# Mutations in a minibinder against an archaeal glutaredoxin domain-containing protein

Target sequence: MDVTIYTKKDCDRCKAMKEFLNKYDISYTEKDIMNPEVGSELVKNDYITEHFCDENECIVITPVINIDGKWMYKEFFGINGFAEYRAKRFFNIG

Starting binder sequence: GPLSPEEAEEREAREELREFLALLAPLERMLREEPSPEGAAAARRLRARLRELPKIDARVLRWATRSARSLPPEEALEFMQQTYEILKRDSQ

A model of the two together, with the target as the first chain:
């Protein structure tokens, strides 16, 4: 399982996701969207601009999560932020 | 008459470049007051280099402008210099 998370500084949802992945020893790659190489890659992707960006195509939803080539967010987040029970279900953690 | 798709894209990109460049004047001013005249000179060089780019991506510029506004002056200049390198690479 190839997990990549795209995060930014001062992002509580990003912190919660990383804490979960670390707690259950799930390996992941972290990329900072404030790195211009990373941010430029994301905003060139139509799926990202449609689902993770505002009307000016600026990224407003973080973390952006890619697992095995699939972009994800609501598998782990709900109205109140990080949903640990959803994450446990996704990773099949009892 | 109405612009071709290519002309409209170019106009939009130049408008976004204008917004990105507008960040440099206040940065140059702030860096001039700090003990590093090198930073102010770097900002001036960056302005000239950005104006010389033949093709630019408006999506990258919109994101970069938003992002640079959130940074302290020294970090903003470095971010903008790194953005220039990506724009330069993409323009070739």
């Amino acid at each position: 399982m190839d997990v990549t998370i795209y995060t930014k500084k001062d992002c509580d949802r990003c912190k919660a996701m990383k804490e979960f992945l670390n707690k259950y020893d799930i390996s992941y790659t972290e990329k900072d969207i404030m790195n211009p190489e990373v941010g430029s890659e994301l905003v060139k992707n139509d799926y990202i601009t449609e689902h993770f960006c505002d009307e000016n195509e600026c990224i407003v939803i973080t973390p952006v999560i890619n697992i095995d080539g699939k972009w994800m967010y609501k598998e782990f987040f709900g109205i109140n932020g990080f949903a640990e029970y959803r994450a446990k279900r996704f990773f099949n953690i009892g | 008459g109405p612009l071709s798709p290519e002309e409209a894209e170019e106009r939009e990109a130049r408008e976004e470049l204008r917004e990105f460049l507008a960040l440099l004047a206040p940065l140059e001013r702030m860096l001039r007051e700090e003990p590093s005249p090198e930073g102010a000179a770097a900002a001036r060089r960056l302005r000239a280099r950005l104006r010389e780019l033949p093709k630019i991506d408006a999506r990258v510029l919109r994101w970069a402008t938003r992002s640079a506004r959130s940074l302290p002056p020294e970090e903003a200049l470095e971010f903008m210099q790194q953005t220039y390198e990506i724009l330069k690479r993409d323009s070739q």

All target–binder structures were modelled, so every outcome was a prediction rather than a measurement.

## Step 1: R66L

R66L was predicted to be neutral, and the parent sequence was kept. In binder helix 3, Arg66 had formed a salt bridge with target Asp54 and rested against Cys58. Leucine touched target Glu57 instead, while binder Arg62 lost its bonds to Asn56 and Glu57. The Asp54 bridge therefore seemed dispensable.

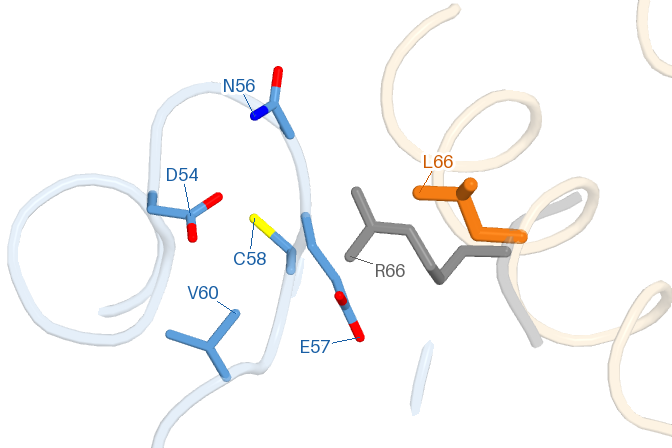
R66L, with the old side chain gray, the new one orange, and target residues including Asp54, Glu57 and Cys58 blue. The close-ups each come from a single predicted structure, whose polar contacts are dashed; the text counts only contacts that most of the models share.

## Step 2: V60I

V60I was predicted to be tolerated but was not retained. Both valine and isoleucine at this helix 3 position lay against target Ser40 and Lys44, so the extra carbon apparently added little.

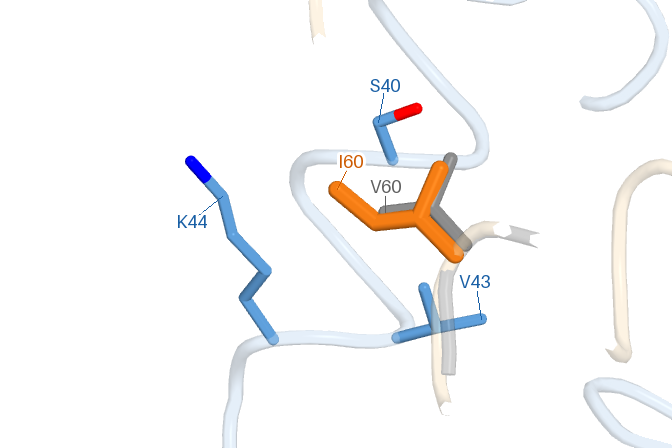
V60I beside target Ser40, Val43 and Lys44.

## Step 3: R62Y

The modelled interface deteriorated sharply with R62Y, which was discarded. From helix 3, Arg62 had hydrogen-bonded to the backbone of target Asn56 and paired with Glu57. Tyrosine lacks the charge for that pairing, a plausible cause, although the variant could not be positioned reliably.

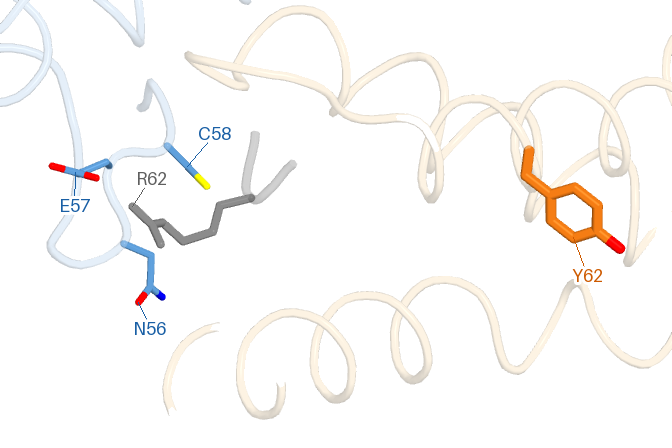
R62Y overlaid on the parent's pose, near target Asn56, Glu57 and Cys58.

## Step 4: F79L

F79L was predicted to be deleterious and was dropped. Phe79, in binder helix 4, had packed against target Met34 and Pro36, whereas leucine only grazed them. Binder Trp63 gained contact with Met34 and Asn35, but binder Val60 lost Lys44. A flat ring may have fitted this patch better than a branched side chain.

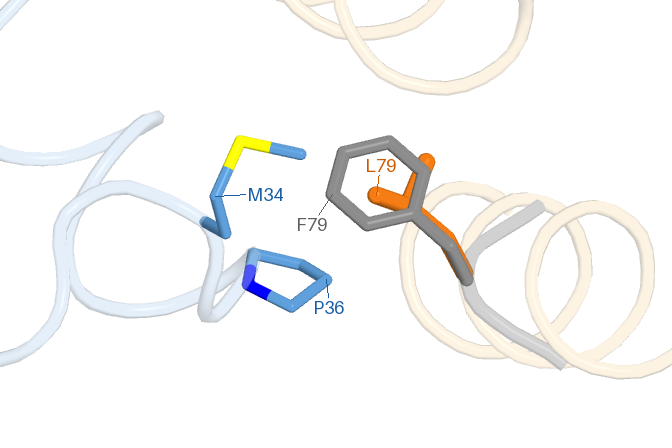
F79L next to target Met34 and Pro36.

## Step 5: R62M and R66F

Together, R62M and R66F were predicted to be highly damaging, and neither was kept. No dependable binding pose emerged. Hydrophobic side chains could not replace the arginines' salt bridges to target Glu57 and Asp54, which may explain the result, but neither mutation was tested alone.

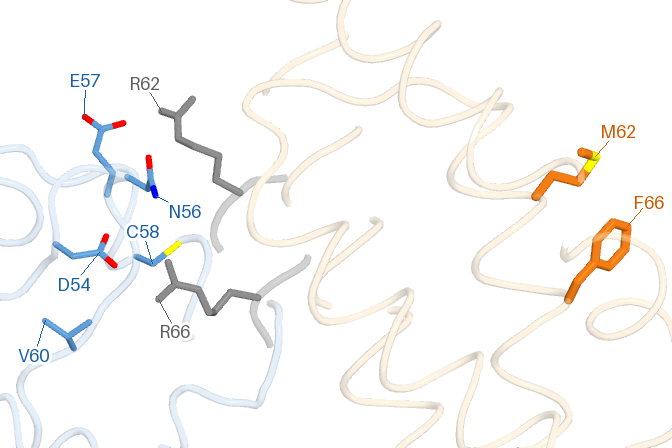
R62M and R66F superimposed on the parent's pose, with target Asp54, Asn56, Glu57 and Cys58.

## Step 6: R66Y

With R66Y the modelled interface held roughly steady, leaving the parent sequence unchanged. Tyrosine gave up the bridge to target Asp54 and lay against Asn56 and Cys58. Binder Arg62 lost its backbone hydrogen bond, but it, Arg59 and Trp63 gained packing against target Glu57, perhaps in compensation.

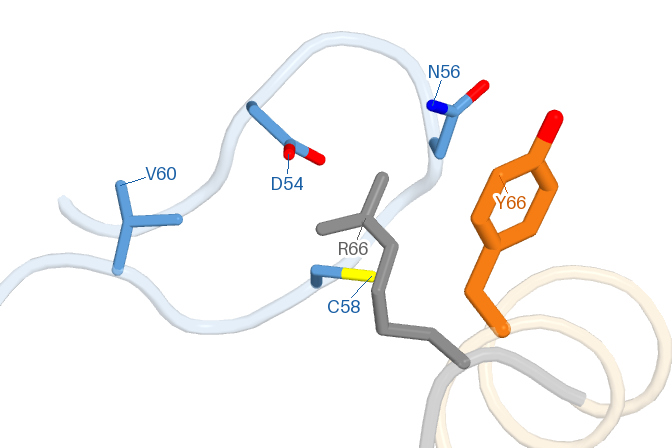
R66Y among target Asp54, Asn56, Cys58 and Val60.

## Step 7: I86T

The prediction for I86T was neutral, and it was not adopted. Ile86 in helix 4 had touched target Pro36, Glu37 and Ser40, while the smaller, polar threonine reached only Pro36. The broader packing seemed to contribute little.

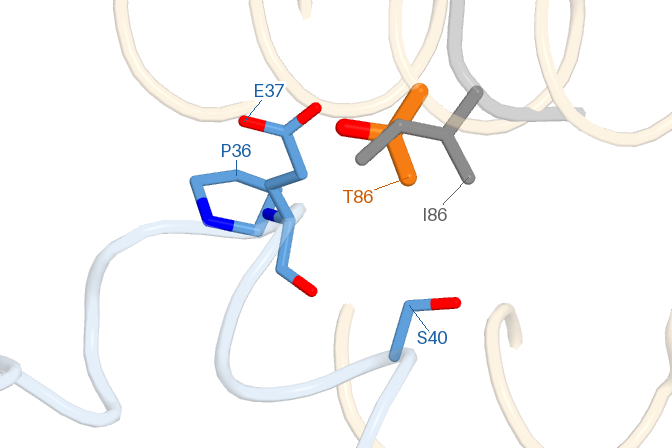
I86T with target Pro36, Glu37 and Ser40.

## Step 8: F79H

F79H was predicted to be strongly advantageous and entered the parent sequence. Histidine kept a ring against target Pro36 and replaced packing on Met34 with a hydrogen bond to its backbone. Binder Trp63 also gained a hydrogen bond to the backbone of target Ile33. The ring's nitrogen probably satisfied a polar group in this loop that neither phenylalanine nor leucine could.

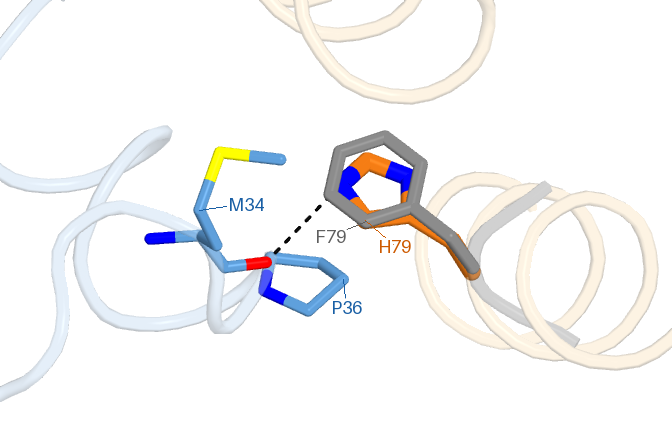
F79H beside target Met34 and Pro36.

## Step 9: H79F and Q82I

Combining H79F with Q82I made the modelled interface deteriorate greatly, so the pair was rejected. Phenylalanine touched target Met34 and Pro36 without the backbone bond, and isoleucine contacted Pro36 as glutamine had. Binder Arg62 and Trp63 lost their backbone bonds too. Reversing step 8 probably explained much of the decline, leaving the effect of Q82I uncertain.

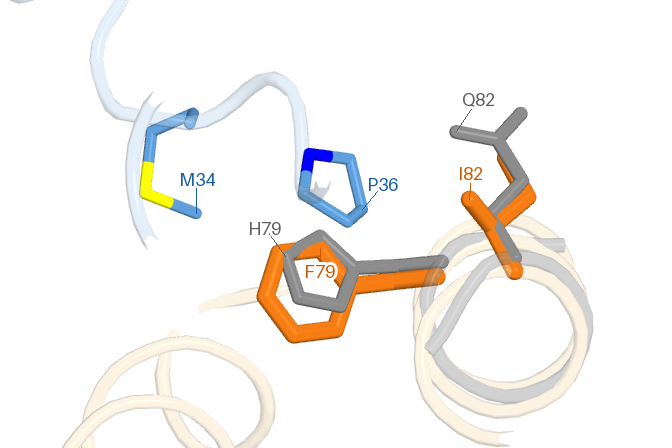
H79F and Q82I near target Met34 and Pro36.

## Step 10: W63M and H79M

W63M with H79M was predicted to be severely deleterious and was set aside. The methionines preserved much of the packing, but the hydrogen bonds to the backbones of target Ile33 and Met34 disappeared, as did contact with target Gly39. Binder Arg59 also lost its bond to Lys44. Hydrophobic contact alone seemed insufficient, though the two mutations' effects could not be separated.

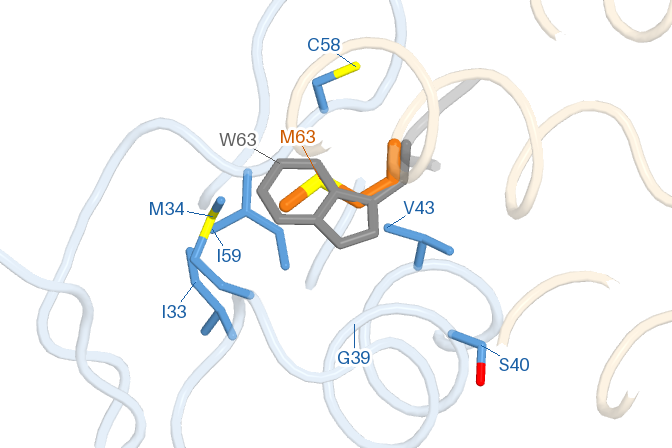
W63M amid target Ile33, Gly39, Val43, Cys58 and Ile59.

## Step 11: G39A

The modelled interface improved with the binder mutation G39A, which was carried forward. Neither residue at this helix 2 position made lasting contact with the target, although binder Arg59 gained packing against Glu57. Alanine favors helices more than glycine does and may have steadied the fold.

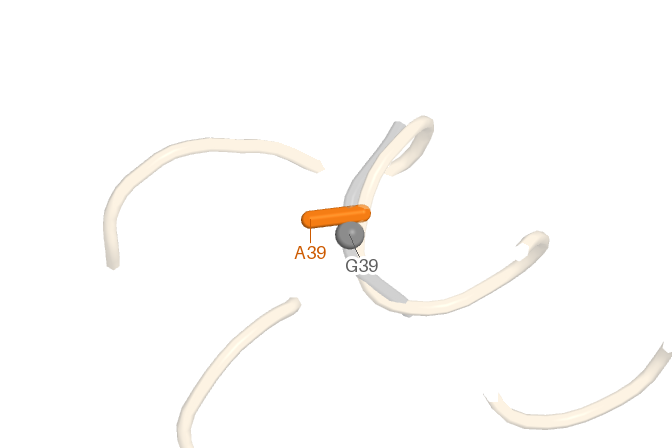
G39A in the binder, with no target residue close enough to draw.

## Step 12: R59Q

R59Q was predicted to be very damaging and was not kept. In the parent sequence, Arg59 of helix 3 had touched target Val43, Lys44 and Glu57, bonded to the Lys44 backbone and formed a salt bridge with Asp46. Glutamine engaged only Glu57, through packing and a hydrogen bond, presumably lacking the reach and charge to span the site.

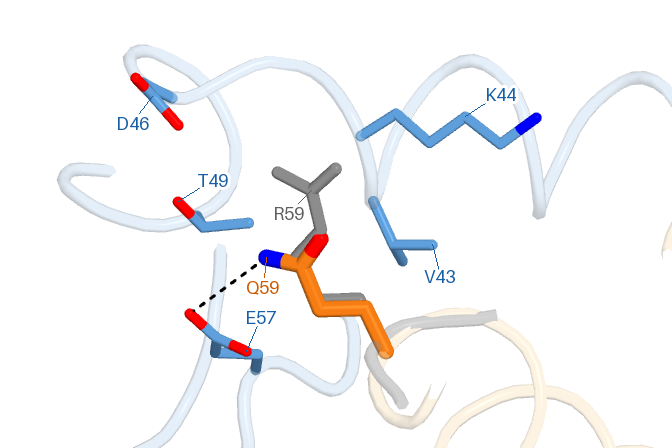
R59Q with target Val43, Lys44, Asp46 and Glu57.

## Step 13: L23F

A neutral outcome was predicted for L23F, and the parent sequence stood. Neither side chain at this helix 1 position consistently met the target. Binder Arg89 no longer sat near the like-charged target Lys44, without evident benefit.

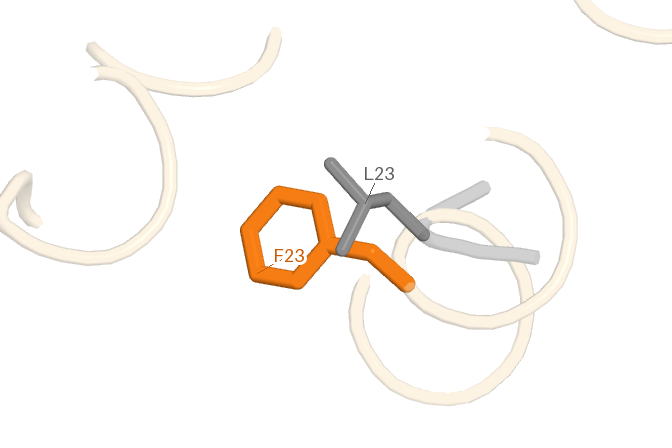
L23F, with no target residue within drawing range.

## Step 14: D57K and R62F

The pair D57K and R62F was predicted to be strongly deleterious and was discarded. Asp57, in a binder loop, had only brushed target Lys44, while Arg62 had bonded to Asn56 and Glu57. The variant's placement was too uncertain to assign contacts. Losing Arg62 echoed step 3, though repulsion between the new lysine and Lys44 could have contributed.

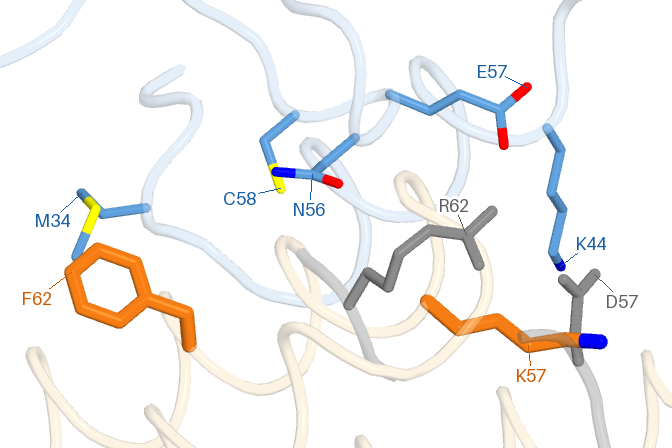
D57K and R62F laid over the parent's pose, with target Lys44, Asn56 and Glu57.

## Step 15: R66N

R66N caused the modelled interface to deteriorate markedly, so arginine stayed. Asparagine traded the bridge to target Asp54 for a hydrogen bond to the Asn56 backbone, still touching Cys58. Binder Arg62 lost its own bond to Asn56, and Trp63 lost its hold on Ile33. Since leucine and tyrosine had been tolerated, this wider rearrangement was a likelier cause than the missing charge.

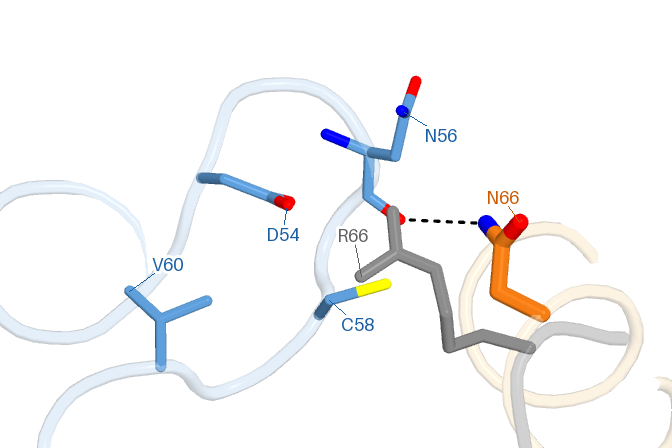
R66N near target Asp54, Asn56 and Cys58.

## Step 16: R59Q and W63Q

R59Q plus W63Q was predicted to be highly damaging, and both were dropped. The complex could not be modelled with confidence. R59Q had already been costly alone, and removing tryptophan's broad ring from target Ile33, Val43 and Ile59 may have compounded the loss.

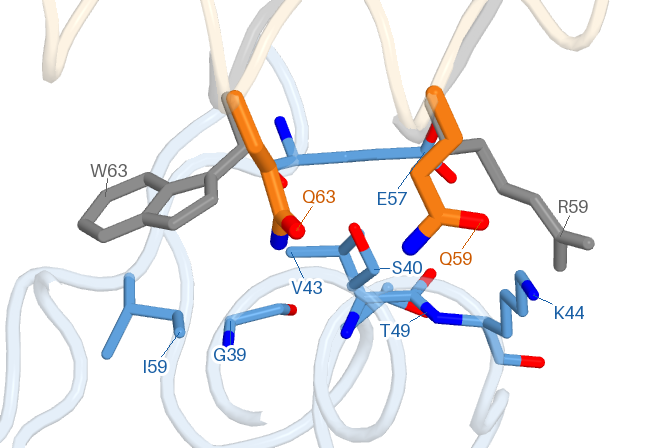
R59Q and W63Q placed on the parent's pose, with target Val43, Lys44, Glu57 and Ile59.

## Step 17: Q82G and S91A

Q82G and S91A, both in helix 4, were jointly predicted to be beneficial and were retained. Glycine scarcely reached target Pro36, where glutamine had packed, and position 91 had no persistent target contact before or after. Binder Trp63 lost its hydrogen bond to Ile33. These contacts did not explain the gain, and neither mutation could be credited alone.

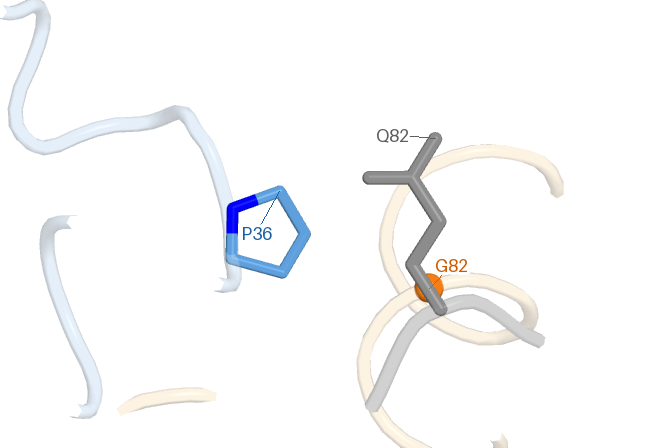
Q82G beside target Pro36.

## The final design

The best design carried G39A, F79H, Q82G and S91A. Its interface was modelled with confidence, and it was predicted to be far better than the start.

Final sequence: GPLSPEEAEEREAREELREFLALLAPLERMLREEPSPEAAAAARRLRARLRELPKIDARVLRWATRSARSLPPEEALEHMQGTYEILKRDAQ

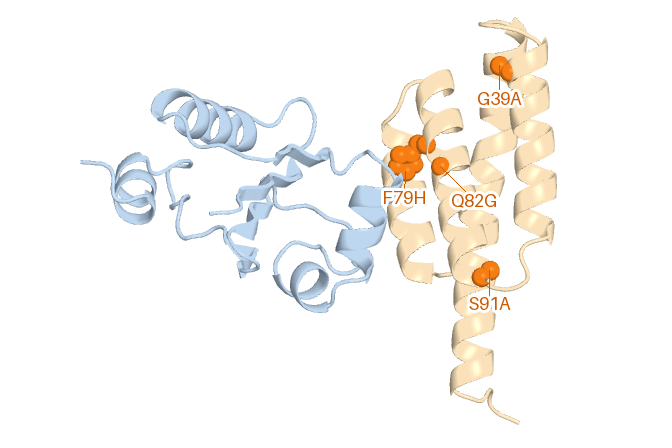
The final complex, with the target pale blue, the binder pale orange, and the side chains changed by G39A, F79H, Q82G and S91A as orange spheres.

## What the predictions favored

On binder helix 3, the predictions favored long, positive side chains at 59 and 62, where arginines paired with target Asp46 and Glu57 and bonded to nearby backbone. They also favored a large aromatic at 63 against target Ile33, Val43 and Ile59, although Trp63 was never mutated alone. On helix 4, the clearest gain came from His79, a ring that both covered target Pro36 and hydrogen-bonded to the Met34 backbone. Away from the interface, alanine was preferred to glycine at binder position 39.

Binder positions 60 and 86 tolerated the other branched residues tried, and 66 accepted leucine or tyrosine. The salt bridges from binder Arg89 and Asp90 to target Glu37 and Lys44 remained but went untested. The changes to avoid, according to the predictions, were uncharged replacements for Arg59 or Arg62, asparagine at 66, and purely hydrophobic side chains at 79.